Client: The target is a bacterial thiamine-binding protein domain-containing protein: MAIVEISVAPLGTGEGGVSRYVAACVELVKASGLNYELTPMGTVIEGEIDELFPLLQRMHEAPFGMAAQRVSTLIKLDDRRDGAAHDLKGKVAVVEDRMKTHPNG

The starting nanobody, numbered sequentially along its chain, is: QVQLQESGGGLVQAGGSLRLSCAASGSFISLFDMGWYRQAPGKEREFVAGIDWLGKTDYADSVKGRFTISRDNAKNTVYLQMNSLKPEDTAVYYCAVAILLKFNFGNIPKAKIVYWGQGTQVTVSS

The predicted pose of the binder on its target:
Amino acid sequence: MAIVEISVAPLGTGEGGVSRYVAACVELVKASGLNYELTPMGTVIEGEIDELFPLLQRMHEAPFGMAAQRVSTLIKLDDRRDGAAHDLKGKVAVVEDRMKTHPNG
Amino acid sequence: QVQLQESGGGLVQAGGSLRLSCAASGSFISLFDMGWYRQAPGKEREFVAGIDWLGKTDYADSVKGRFTISRDNAKNTVYLQMNSLKPEDTAVYYCAVAILLKFNFGNIPKAKIVYWGQGTQVTVSS
Repeated sequence: MAIVEISVAPLGTGEGGVSRYVAACVELVKASGLNYELTPMGTVIEGEIDELFPLLQRMHEAPFGMAAQRVSTLIKLDDRRDGAAHDLKGKVAVVEDRMKTHPNG
Repeated sequence: QVQLQESGGGLVQAGGSLRLSCAASGSFISLFDMGWYRQAPGKEREFVAGIDWLGKTDYADSVKGRFTISRDNAKNTVYLQMNSLKPEDTAVYYCAVAILLKFNFGNIPKAKIVYWGQGTQVTVSS
């Protein structure tokens, strides 16, 4: 099970084009049925590697199909296979517990 | 909102041919996989043919060599050319838009179906 954060940034497009690129990426993630969360900096998605990578490729490609000529994409992947919980809720819960047990940082 | 409209169904003699079309309304359809499924009376809906967003195709064993799937992304349309039709091909044929299509050569592929069409009847008389 892996968690990925992806940020797709079309470069050199008109100002009105960014929202439609975001809409295309959101439609792809919604359609995948994978757990996800939209953030101000990108999209966090939970899934298996063989589900995530085909989805990430489509998200990167979406702006090119909408007249973009250059896309900068950042991907951070964390893949855990030791049997511990590795989902969006689990990662947030671990951080919150550490903050409670170490209030000074 | 995506809408799928199938056309080209009808009555045909065994050995004949039909071409089904499915026009999809909406933006971004070229980023999705598309396919055809069918359902005969009293049976479960079954995979017929699929084409992924990169143009790779796969077919159910029962139609391989007789049916050809293709797509035209400029028209958001997928086609199913059905040749050498048999009475066993009689069914309602459904167009589908999918994602994460994983071909399994002769077995039912894994896919997440996002939208279904309303279906078009194909009847093959002996």

Consultant: All structures and outcomes here come from computational prediction, not measurement.

Client: In the first trial, does binder Phe32 to Trp, in CDR1, outperform the starting baseline?

Consultant: No, they are predicted to bind alike. The larger ring keeps target Leu28 and Ala31 and reaches target Glu27, but binder Phe28 loses that same glutamate. Phe32 stays.

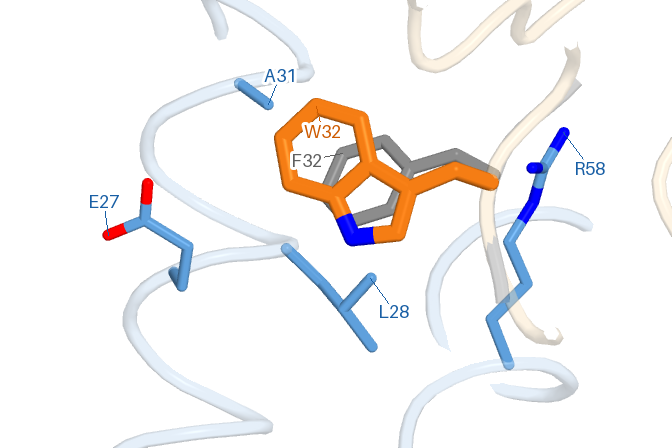
Phe32 to Trp beside target Glu27, Leu28, Ala31 and Arg58, with the old side chain gray, the new orange and the target blue. These views use one predicted model apiece and draw its polar contacts as dashes; a bond that most other predictions lack is treated as absent in the text.

Client: Is binder Trp53 to Phe, in CDR2, tolerated without loss of affinity?

Consultant: Yes, predicted affinity is about unchanged. Tryptophan lies against target Gln57, Arg58 and Glu61. Phenylalanine gives up only Gln57, suggesting that a smaller aromatic ring covers what matters. The baseline keeps Trp53.

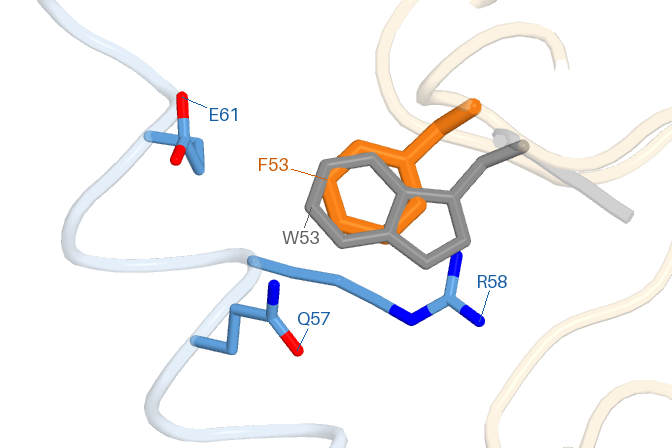
Trp53 to Phe with target Gln57, Arg58 and Glu61.

Client: Is binder Asp33 to Arg, in CDR1, likely to strengthen binding?

Consultant: No, predicted binding is far weaker. Asp33 forms a salt bridge with target Arg58, and the variant cannot be placed reliably. Reversing the charge presumably turns attraction into repulsion.

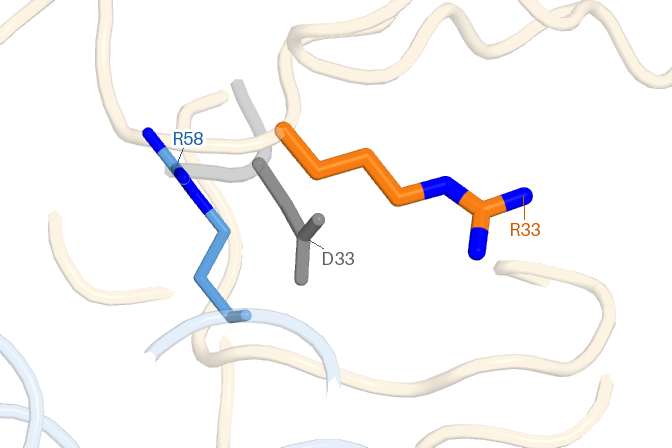
Asp33 to Arg with target Arg58.

Client: Do binder Phe28 to Ile, Trp53 to Thr and, in CDR3, Lys112 to Met together cost us anything?

Consultant: Yes, predicted binding falls. Phe28 rests on target Ala23, Ala24, Glu27 and Met66, whereas isoleucine only grazes Glu27. Thr53 merely brushes target Arg58. Met112 meets target Pro54, where lysine only skimmed target Ser32, and the binder shifts. Losing the aromatic surfaces may hurt, but no single substitution can be blamed.

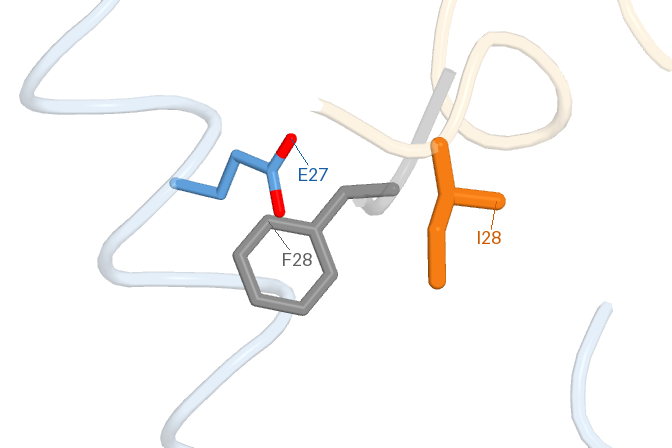
Phe28 to Ile near target Glu27, with the old binder laid onto the new pose.

Client: Does binder Asp33 to Lys compromise binding?

Consultant: Yes, severely, by prediction. No dependable complex emerges. Like arginine, lysine removes the acidic partner of target Arg58 and offers it a positive charge instead.

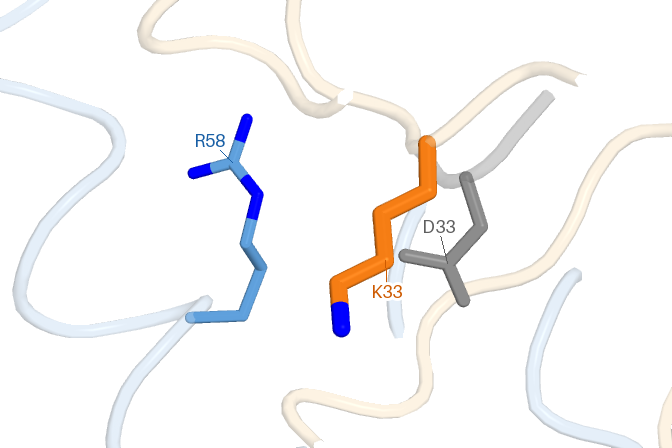
Asp33 to Lys with target Arg58.

Client: Does binder Trp53 to His outperform the baseline?

Consultant: No, it is predicted to underperform. Histidine hydrogen-bonds to target Arg58 and Glu61 but leaves Gln57, and binder Lys102 loses its salt bridge to target Asp50. Polar bonds seem a poor replacement for a broad, less polar ring.

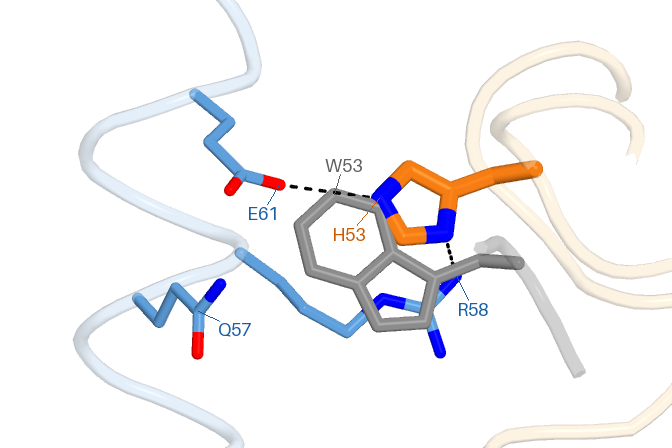
Trp53 to His with target Gln57, Arg58 and Glu61.

Client: Are binder Leu31 to Asp, Phe32 to His and Ile99 to Trp tolerated together?

Consultant: No, predicted affinity drops sharply, and the binder's position becomes uncertain. The original residues, from CDR1 and CDR3, cover target Leu28, Ala31, Ser32, Arg58 and Ala62. Adding charge, polarity and bulk to this largely hydrophobic patch plausibly disrupts it, though the effects cannot be separated.

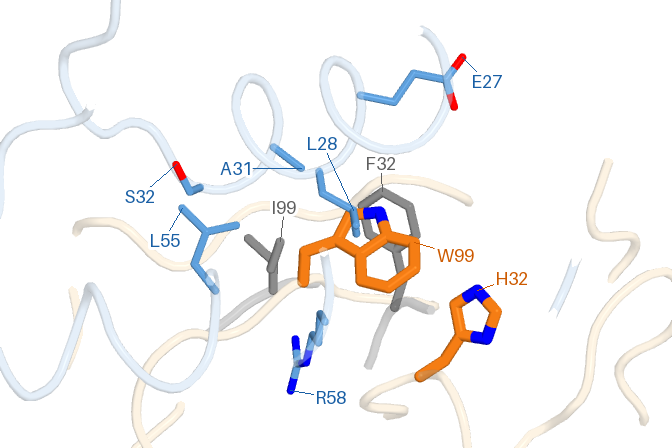
Ile99 to Trp and Phe32 to His with target residues including Leu28, Ala31, Ser32 and Arg58.

Client: Is binder Phe28 to Leu likely to strengthen binding?

Consultant: Yes, the prediction improves, and this becomes the baseline. Leucine keeps target Ala24 and Met66, releases Ala23 and Glu27, and gains Ala62. A smaller, flexible hydrophobic side chain may fit better between these helical surfaces.

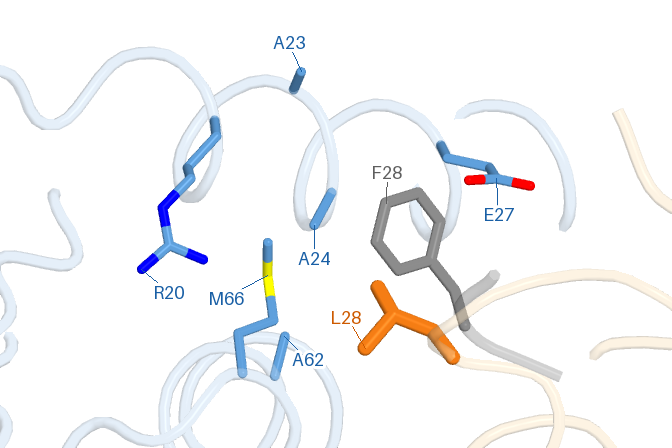
Phe28 to Leu with target residues including Ala23, Ala24, Glu27, Ala62 and Met66.

Client: Does binder Asp33 to Tyr cost us anything?

Consultant: Yes, a great deal of predicted binding, with no trustworthy placement. Tyrosine is neutral, so repulsion cannot explain every result here. The common factor is losing the small acidic partner of target Arg58.

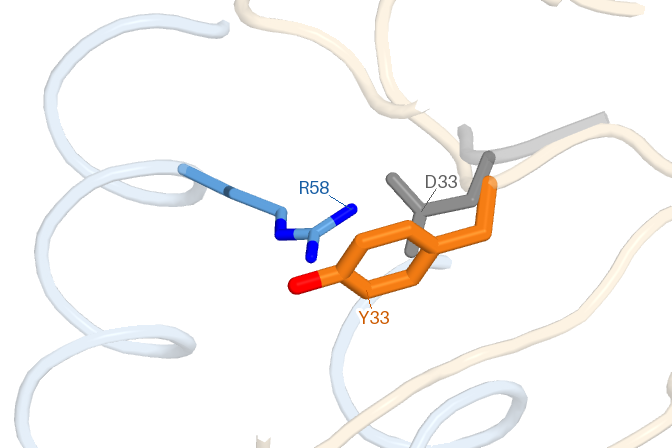
Asp33 to Tyr near target Arg58, with the variant laid onto the earlier pose.

Client: Do binder Leu31 to Gln, Trp53 to Ile and Leu101 to Phe compromise binding?

Consultant: Yes, heavily, in the prediction, and no clear arrangement emerges. In the baseline, Leu31 contacts target Leu28, Glu61 and Ala62, Trp53 covers target Arg58, and Leu101 in CDR3 meets target Ser32, Leu34, Glu51 and Leu55. Added polarity, a lost ring or crowding could each contribute.

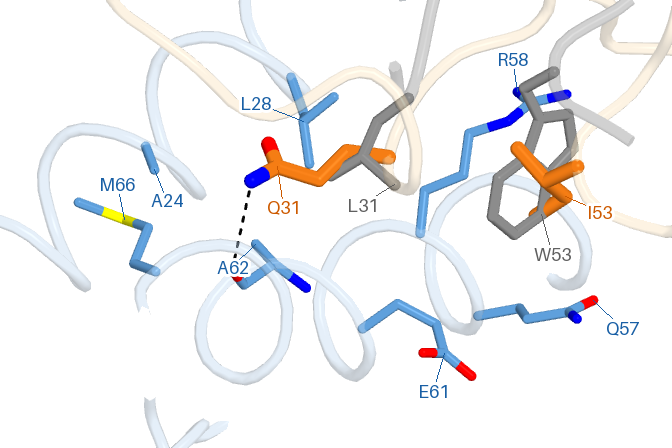
Leu31 to Gln and Trp53 to Ile with target residues including Leu28, Arg58, Glu61 and Ala62.

Client: Does binder Trp53 to Asp outperform the baseline?

Consultant: No, it is predicted to bind far worse. Aspartate makes a salt bridge with target Arg58 but abandons Gln57 and Glu61, and binder Leu100 loses its backbone hydrogen bond to Arg58. The charge pair apparently cannot replace the ring, and nearby Glu61 may repel the acid.

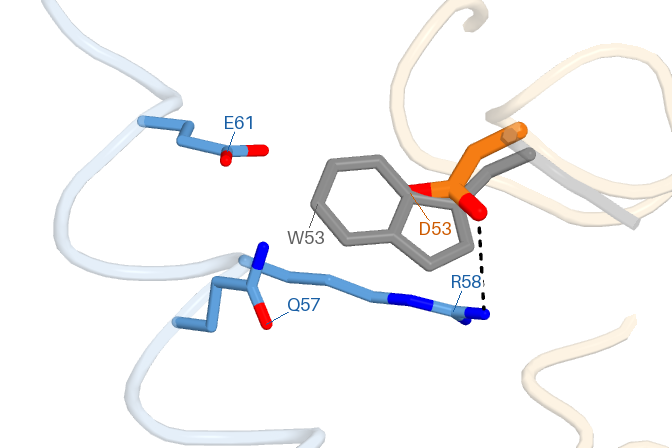
Trp53 to Asp with target Gln57, Arg58 and Glu61.

Client: Are binder Leu31 to Val, Phe32 to Tyr and Ile99 to Leu tolerated together?

Consultant: Yes, and predicted affinity even improves, so all enter the baseline. Val31 retains leucine's contacts, including a backbone hydrogen bond to target Arg58. Tyr32 keeps target Leu28 but leaves Ala31, while Leu99 adds target Leu28 to isoleucine's contacts. Elsewhere, binder Ser27 gains a hydrogen bond to target Glu27, binder Leu101 reaches target Pro54, and binder Leu28 leaves target Met66. Gentle reshaping seems to suit this patch, but the credit belongs to the set.

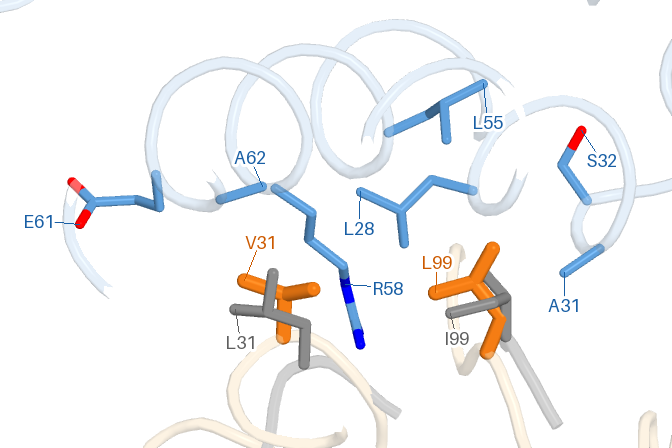
Ile99 to Leu and Leu31 to Val with target residues including Leu28, Ala31, Arg58 and Ala62.

Client: Is binder Leu100 to Ile, in CDR3, likely to strengthen binding?

Consultant: No, it is predicted to be neutral. Both residues hydrogen-bond to target Arg58 through the backbone, which probably makes the side-chain swap unimportant. Leu100 stays.

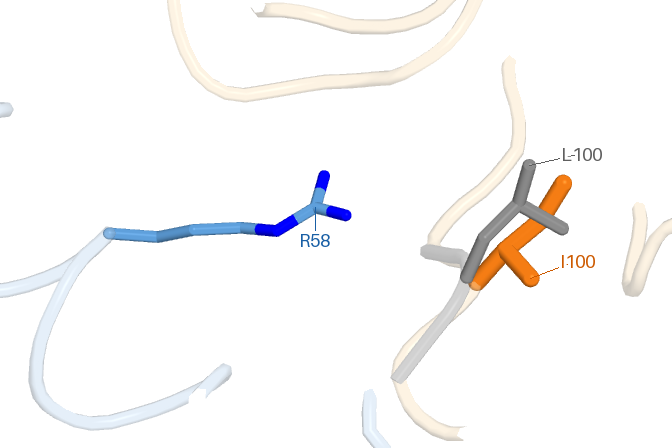
Leu100 to Ile with target Arg58.

Client: Does binder Leu101 to Glu cost us anything?

Consultant: Yes, predicted binding weakens. Leucine nestles against target Glu51, Pro54 and Leu55, while glutamate only skims Glu51. It likely sacrifices hydrophobic contact while bringing like charges together.

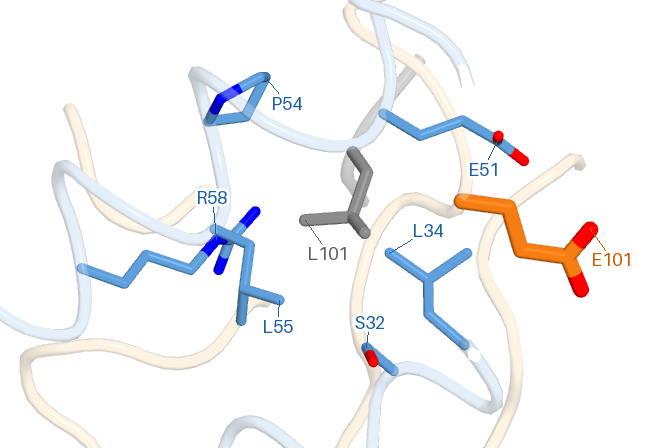
Leu101 to Glu with target residues including Glu51, Pro54 and Leu55.

Client: Does binder Gly106 to Arg, in CDR3, compromise binding?

Consultant: No, it is a predicted improvement and joins the baseline. Neither residue touches the target consistently. Binder Leu100 even loses its hydrogen bond to target Arg58, and binder Leu101 leaves target Glu51. The contacts do not explain this gain.

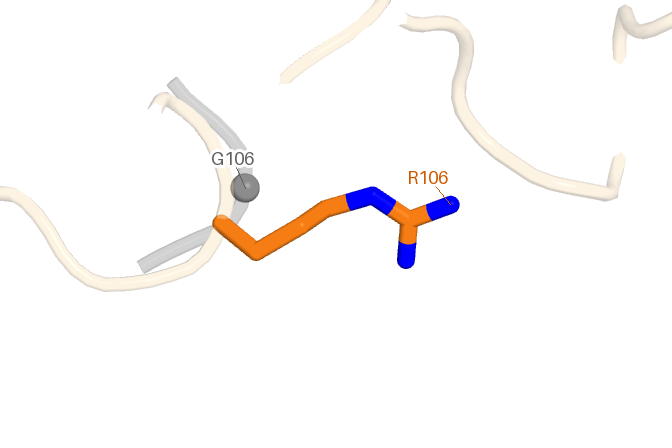
Gly106 to Arg, with no target residue close enough to draw.

Client: Do binder Ser27 to Arg, Tyr32 to Trp and Lys102 to Tyr together outperform the baseline?

Consultant: No, they are predicted to underperform. Arg27 replaces the hydrogen bond to target Glu27 with a salt bridge, and Trp32 reaches beyond target Leu28 to Glu27 and Ala31. Tyr102 keeps target Asp50 and Glu51, hydrogen-bonding to Asp50, while binder Leu101 trades target Pro54 for Glu51. Removing a positive charge beside these acids may outweigh the added contacts, but that change is not isolated.

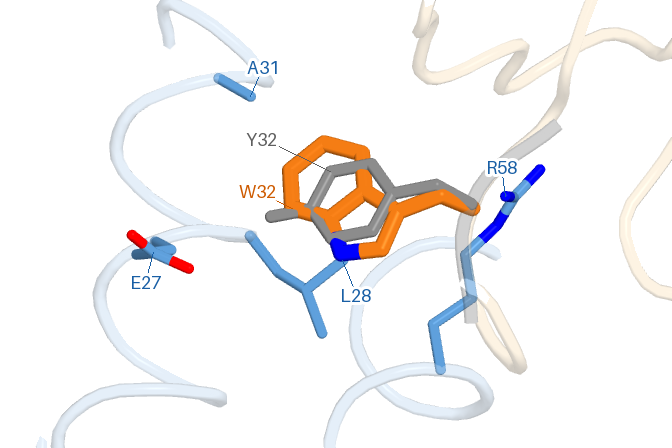
Tyr32 to Trp with target Glu27, Leu28, Ala31 and Arg58.

Client: Which design comes out best overall?

Consultant: The one carrying Phe28 to Leu, Leu31 to Val, Phe32 to Tyr, Ile99 to Leu and Gly106 to Arg. It has a confidently modelled interface and is predicted to bind far better than the start: QVQLQESGGGLVQAGGSLRLSCAASGSLISVYDMGWYRQAPGKEREFVAGIDWLGKTDYADSVKGRFTISRDNAKNTVYLQMNSLKPEDTAVYYCAVALLLKFNFRNIPKAKIVYWGQGTQVTVSS

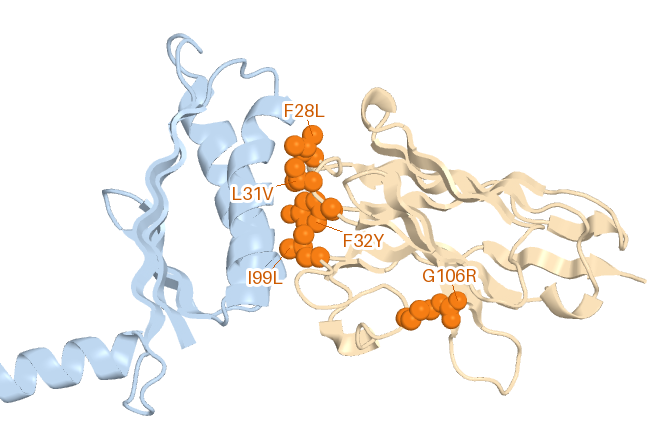
The final complex, target pale blue and binder pale orange, with side chains that differ from the start as orange spheres.

Client: What does this target want from a binder?

Consultant: The predictions favor surrounding target Arg58, with binder Asp33 supplying a salt bridge and Trp or Phe at binder position 53 covering it and target Glu61.

They also favor moderately sized hydrophobic residues against the helices: binder Leu28 by target Ala62 and Gly65, binder Val31 and Leu99 with an aromatic at 32 around target Leu28, and binder Leu101 on target Pro54 and Leu55. At the edges, the best design sets binder Ser27 by target Glu27 and binder Lys102 by target Asp50 and Glu51. Binder Arg106 is favored for reasons that remain unclear.

The predictions argue against basic or bulky replacements for binder Asp33, small polar residues at 53, an acid at 101 and, less certainly, polar residues at 31. A new hydrogen bond or salt bridge is not favored when it costs good hydrophobic coverage.